The starting design was a 63-residue minibinder that laid two helices against a largely helical face of an Hpt domain-containing protein from Aquimarina. All structures here were predicted, and every effect on binding was judged by computation from the modelled interface, not measured.

Target: MSISYDLEKVKELAGGDESFVEILLQTFLEEIPEDLKNMSDAVAVNDAKVAYQYAHKMKPNFQLFGIDVIDHIKRIESWANEEITFDEAKVALLVVEEKAEKAIVSLRELLNK

Starting design: SEEEEKARRIARIMKRVLKKHGLTLKDRDSPEFKKILDRFIDYAAFNGVELTEEELLEELEKV

Structure prediction before any mutation:
């Protein structure tokens, strides 16, 4: 069973400062759900430019928390360059949403311990 | 601007971390503050924002 996130990178960046990790985690949970919704809404109306903006914005946070969606985020970004189709962008979105939702639930549980 | 918004966001996050450590800009010469500042320069670079220490301190004054 694969885990939905990995804190190695954020802990390394924070240099062992647990308060820094906690603040970055809180910020992630405050911002990512809205960004995902905005990206999903953009895909729903075939707006590749706006979808690109949100995918690009979220990418560092997904990298920092080790959430296994980077390839799919990059596919959504490439839709704005007409490198993939609308249908392919929708498939990538579903994968991002599934994995990000699992990570968000798990990270909320972690924060509430 | 996009870069200005990113820098302001980073400064807001830094202010929250400083508060957790009981620090403010008054402490900018302390070793503890300097460690946090260096980490936030690294965090900014990770987010694609190249900031000098002076630039981040200027943004911190604004938030």

On the binder's first helix, Ile13, Val17 and Lys20 lay along the target's Ser19, Phe20, Ile23 and Thr27, while Arg9 and Arg16 formed salt bridges to its Glu31 and Glu30. On the second, Arg39, Phe40, Tyr43 and Phe46 covered a mostly hydrophobic patch including the target's Leu13, Ala14, Phe20, Leu24 and Leu64. Below, edited positions always belong to the binder, and the residues they touch belong to the target.

The first candidate was Lys20Gln + Arg39Lys. Lys20 had rested on Ser19 and Ile23, and Arg39 had packed on Ala14, Gly15 and Phe20, with backbone hydrogen bonds and a salt bridge to Asp17. It ranked far worse than the start. Gln20 only grazed the target, and Lys39 kept the salt bridge but lost Gly15, so thinner coverage may have been the cost.

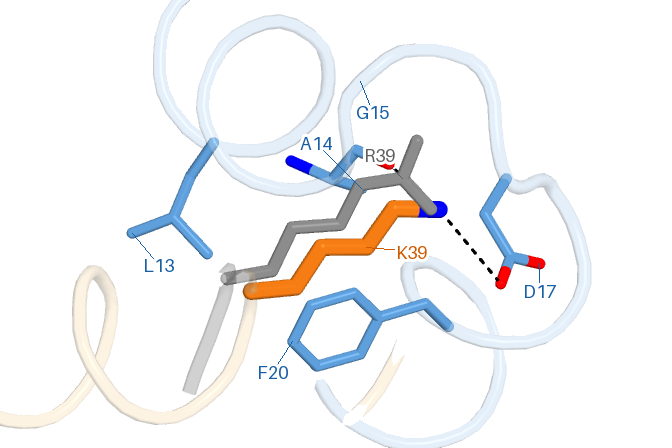
Arg39Lys near Ala14, Gly15, Asp17 and Phe20, with the old side chain gray, the new one orange and target residues blue. These views use one predicted model apiece and draw its polar contacts as dashes; the discussion ignores those that don't recur across predictions.

Arg8Lys + Arg39Ala + Phe46Tyr + Thr52Asp changed Arg39 again, along with Phe46, which sat on Leu13, Pro60, Gln63 and Leu64, and two positions without steady contacts. These edits were expected to reduce affinity. Ala39 reached only Phe20, while Tyr46 hydrogen-bonded to the Leu64 backbone but left Leu13. The new bond apparently could not repay the lost contacts.

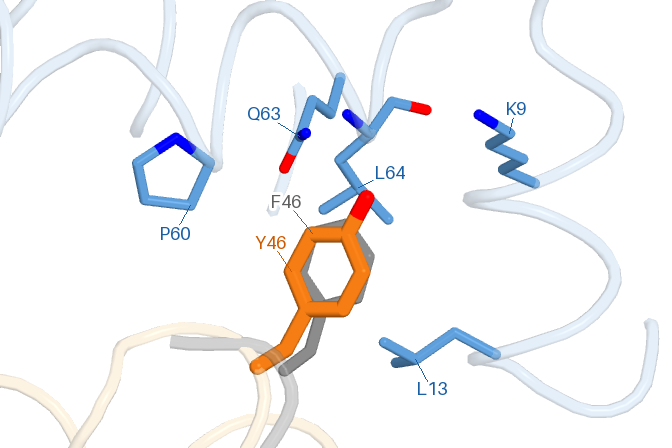
Phe46Tyr beside the target's Leu13, Pro60, Gln63 and Leu64.

Phe46Val + Asn47Gln altered that same ring and its neighbour, which only brushed Pro60. The candidate ranked better and became the best design so far. Val46 made little contact, but Gln47 hydrogen-bonded to Asn61 and the binder's Tyr43 gained Leu64. A longer amide and less bulk beside it may have seated this helix better.

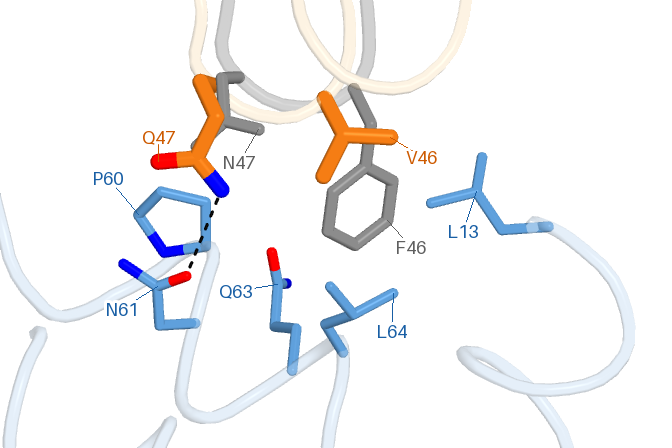
Phe46Val + Asn47Gln with the target's Leu13, Pro60, Asn61 and Leu64.

In Val17Ala + Tyr43Phe, the valine had packed on Phe20 and Ile23, and the tyrosine on Leu13, Leu24 and Leu64. Predicted affinity fell sharply. Phe43 kept all these leucines, whereas Ala17 scarcely reached Ile23 and nearby contacts loosened. Underfilling at position 17 seemed the likelier cause, though the missing hydroxyl could also have mattered.

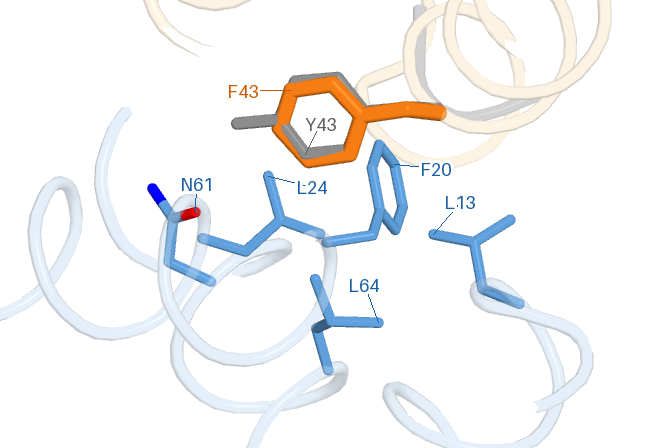
Tyr43Phe among the target's Leu13, Leu24 and Leu64.

Val17Tyr + Arg28Lys + Lys35Arg + Val46Phe enlarged Val17 and the lightly touching Val46, and swapped two residues lacking steady contacts. This combination ranked worse. Tyr17 added Ser19 and a hydrogen bond to Asp17, and Phe46 met Gln63 and Leu64, but the binder's Arg16, Lys20 and His21 each lost a contact. The rings may have displaced their neighbours.

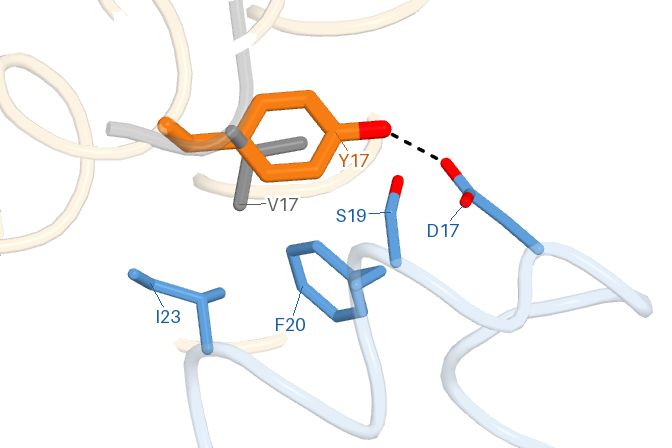
Val17Tyr by the target's Asp17, Ser19, Phe20 and Ile23.

Val17Met + Lys20Gln + Lys35Arg + Arg39Leu revisited the residues around the target's Phe20 and Ile23, plus the unengaged Lys35. The set was expected to enhance affinity, and all four edits were carried forward. Met17 held Phe20 and Ile23, Gln20 made only glancing contact, Leu39 packed on Ala14, Asp17 and Phe20, and Arg35 formed a salt bridge to Asp17. Dividing greasy packing and charge pairing between two residues plausibly helped, although no edit was isolated.

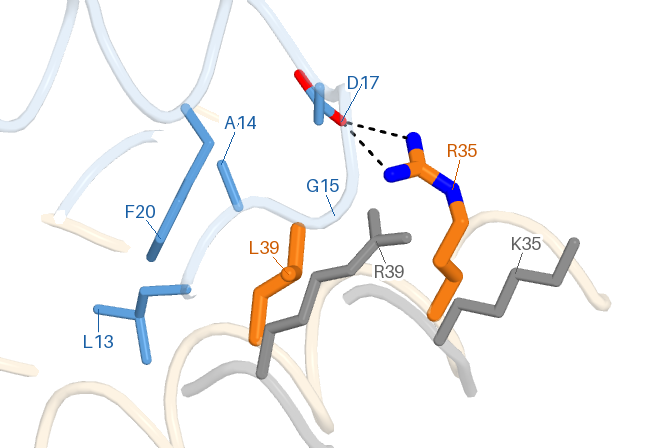
Arg39Leu + Lys35Arg around the target's Ala14, Asp17 and Phe20.

Arg9Thr + Arg35Lys + Leu39Ile replaced the arginines paired with Glu31 and Asp17, and the leucine over Ala14 and Phe20. It ranked far below the best design so far. Both salt bridges vanished and Ile39 retained only Phe20, suggesting that reach and shape mattered even in conservative swaps.

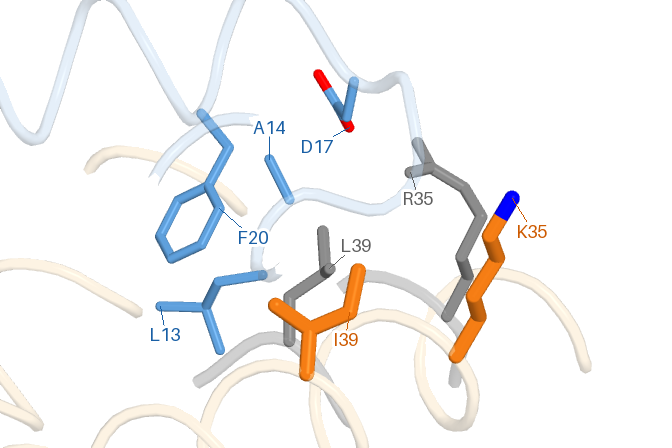
Leu39Ile + Arg35Lys near the target's Ala14, Asp17 and Phe20.

Met17Ile + Leu39Glu changed two residues that shared the target's Phe20. A large loss of affinity was predicted, and no reliable binding arrangement emerged. Glutamate beside Asp17 might be repelled, but there were no dependable contacts to check this against.

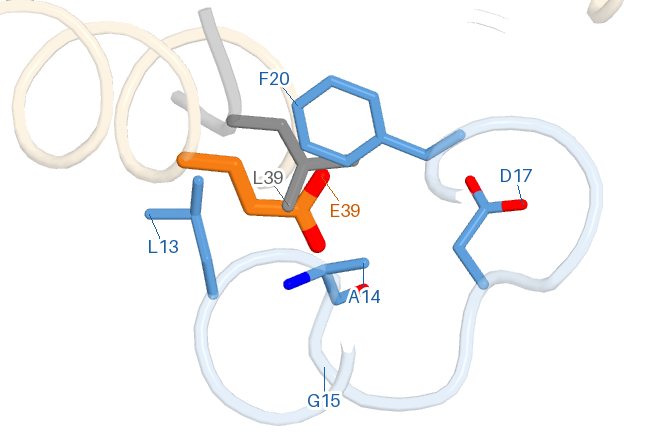
Leu39Glu with the target's Ala14, Asp17 and Phe20.

His21Leu + Phe40Leu + Tyr43Trp involved the histidine now bonded to Ser19, the phenylalanine on Phe20 and the tyrosine among the leucines. The ranking was far worse. The binder could not be placed with confidence, so a disrupted hydrophobic centre was only a guess.

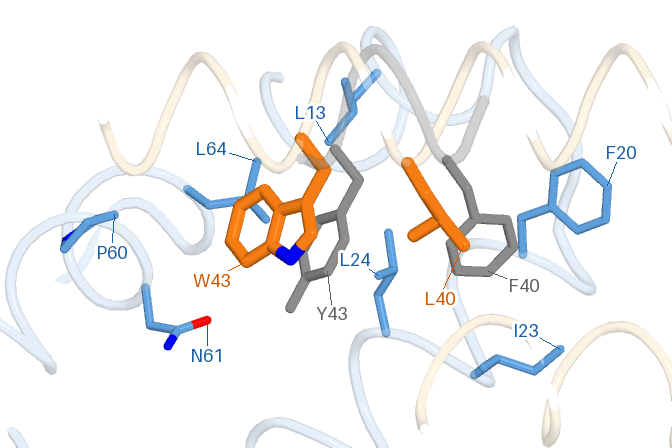
Tyr43Trp + Phe40Leu near the target's Leu13, Phe20, Leu24 and Leu64.

Glu32Arg + Leu39Lys put positive charges at a non-contacting position and in place of the leucine on Ala14, Asp17 and Phe20. The pair was expected to reduce affinity. Lys39 touched the same partners, but the binder's Arg35 lost its salt bridge and its Ile13 left Ile23. Lysine probably suited this partly greasy spot less well than leucine.

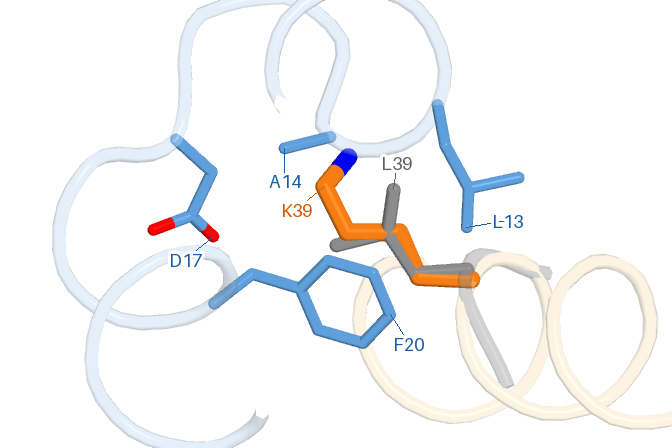
Leu39Lys against the target's Ala14, Asp17 and Phe20.

His21Gly + Gln47Asp exchanged the residues hydrogen-bonded to Ser19 and Asn61. This candidate ranked much worse. Gly21 had no lasting contact and Asp47 hardly reached Pro60 or Asn61, so both edges of the interface probably loosened.

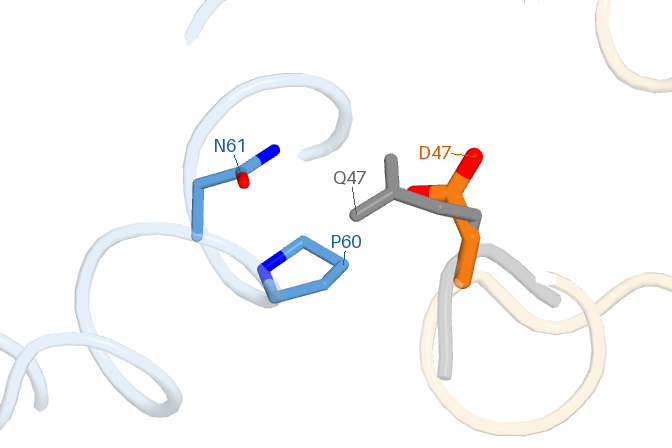
Gln47Asp beside the target's Pro60 and Asn61.

Arg16His + His21Asn altered the arginine spanning Ile23, Gln26 and Glu30, and again the partner of Ser19. Affinity was expected to drop steeply. His16 only skimmed Gln26 and Asn21 held nothing steadily; both were likely too short for the original bonds.

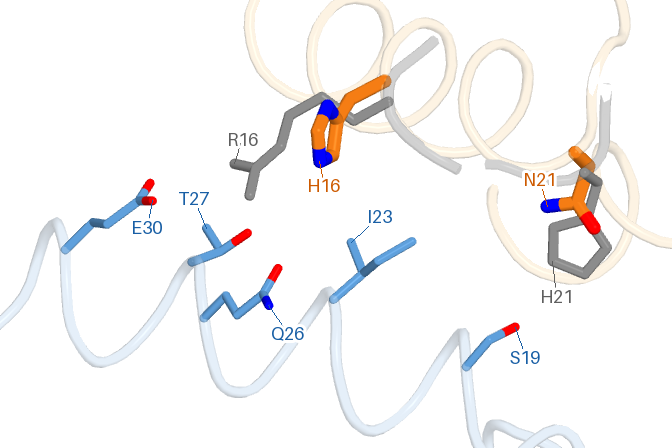
Arg16His + His21Asn with the target's Ser19, Ile23, Gln26 and Glu30.

Of the residues changed in Arg28Lys + Asp42Gly + Ala45Lys, only Asp42 met the target, lightly at Leu13. The ranking was essentially unchanged, and the edits were not kept. Gly42 made the same faint contact, consistent with these positions contributing little.

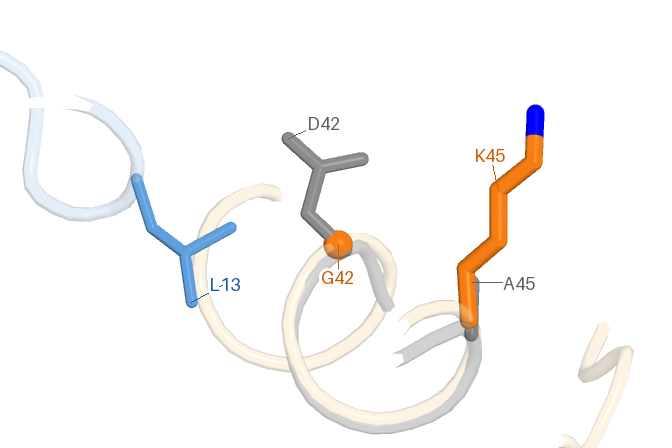
Asp42Gly + Ala45Lys near the target's Leu13.

Lys6Ile + Met17Phe + Asp42Gly combined a non-contacting position, the methionine on Phe20 and Ile23, and the aspartate by Leu13. It ranked better, becoming the best design so far. Phe17 extended its packing to Ser19, while Ile6 and Gly42 added no contacts. The aromatic ring was the likeliest source of the gain, though it was never tested alone.

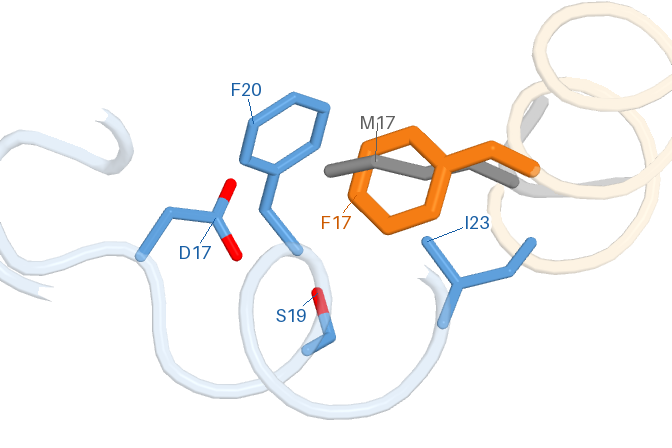
Met17Phe on the target's Ser19, Phe20 and Ile23.

Phe17Tyr + Tyr43Gln + Gln47Asn changed that ring, the tyrosine on the leucines and the partner of Asn61. These edits were expected to reduce affinity greatly. No trustworthy pose was found; polar glutamine would plausibly cover the leucines poorly, but blame could not be assigned.

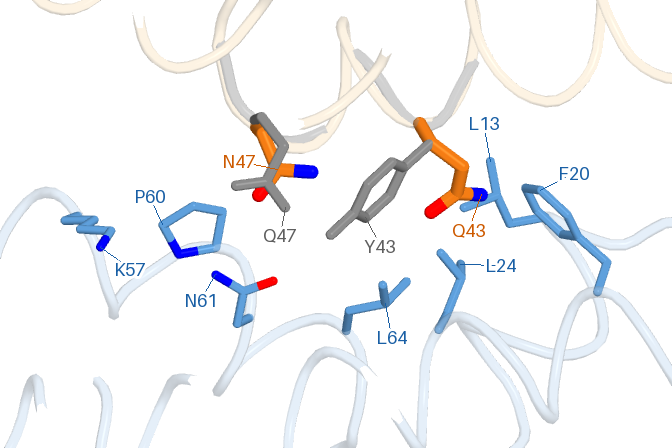
Tyr43Gln + Gln47Asn, laid onto the earlier design's pose, near the target's Leu13, Leu24, Asn61 and Leu64.

Arg9Tyr + Phe17Met + Gln47Asp replaced the Glu31 salt bridge partner, the ring on Ser19, Phe20 and Ile23, and the glutamine at Asn61. The result ranked far worse. Tyr9 hydrogen-bonded to Glu31 without pairing charges, Met17 gave up Ser19, and Asp47 again fell short. Several losses probably added up.

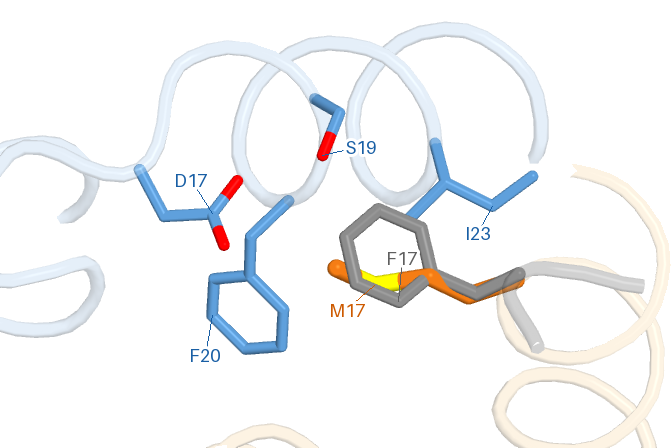
Phe17Met by the target's Ser19, Phe20 and Ile23.

Glu32Arg + Gln47Met changed the non-contacting glutamate and the glutamine bonded to Asn61. Expected affinity stayed about level, and the best design so far stood. Met47 packed on Pro60 and Asn61, apparently substituting for the hydrogen bond. The binder's Arg35 and Ile13 lost the same contacts as with Glu32Arg + Leu39Lys, which pointed to Lys39 as the cause of that earlier decline.

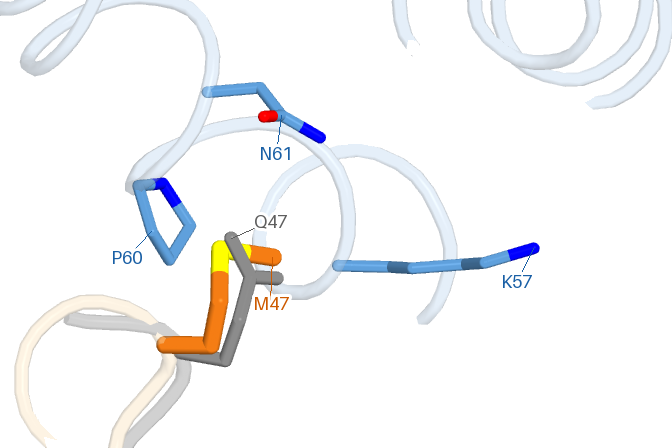
Gln47Met beside the target's Pro60 and Asn61.

Arg9His + Phe40Ile altered the residues facing Glu31 and Phe20. The candidate ranked worse. His9 offered a hydrogen bond in place of the salt bridge, and Ile40 still touched Phe20 while neighbouring contacts shifted. Weaker charge pairing or the missing ring could each explain it.

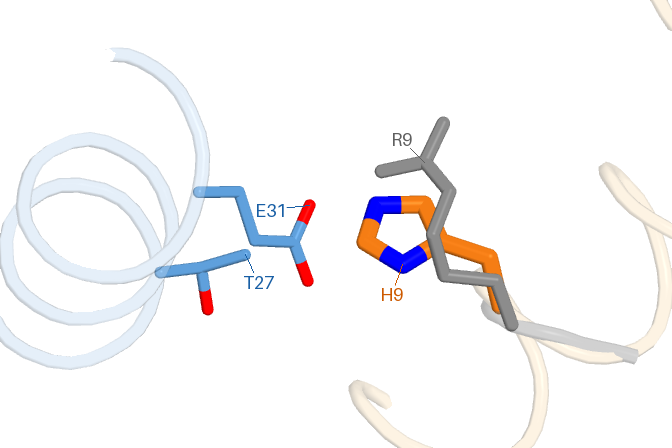
Arg9His near the target's Thr27 and Glu31.

The best design overall carried Lys6Ile + Val17Phe + Lys20Gln + Lys35Arg + Arg39Leu + Asp42Gly + Phe46Val + Asn47Gln. It ranked far better than the start, with a confidently predicted interface.

Final design: SEEEEIARRIARIMKRFLKQHGLTLKDRDSPEFKRILDLFIGYAAVQGVELTEEELLEELEKV

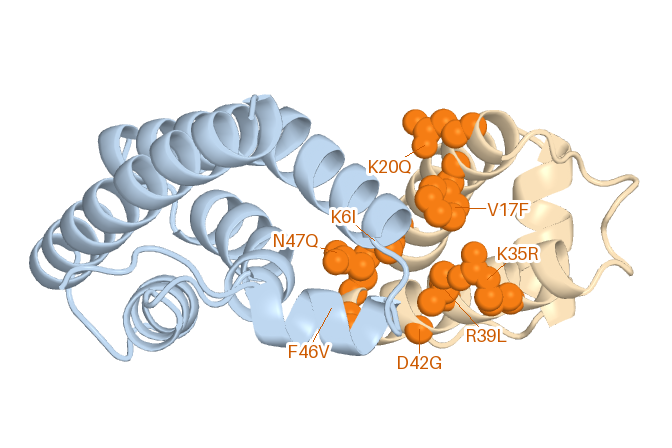
The final complex, with the target pale blue, the binder pale orange and side chains that differ from the start as orange spheres.

The predictions favored a hydrophobic centre on this target. Its Phe20 was best surrounded by binder Phe17, Leu39 and Phe40, with Ile13 on its Ile23 and Thr27. Its Leu13, Leu24 and Leu64 suited binder Tyr43 beside a small Val46. Around the rim, the predictions favored arginines at binder positions 9, 16 and 35, facing the target's Glu31, Glu30 and Asp17, and His21 facing its Ser19. Position 47 appeared to need a side chain long enough to reach the target's Asn61, either glutamine or methionine.

Most edits were tested in groups, so the warnings are tentative. The predictions disfavored shortening the rim residues, alanine or tyrosine at binder position 17, alanine, isoleucine, lysine or glutamate at 39, aspartate at 47, and the replacements tried for Phe40 and Tyr43.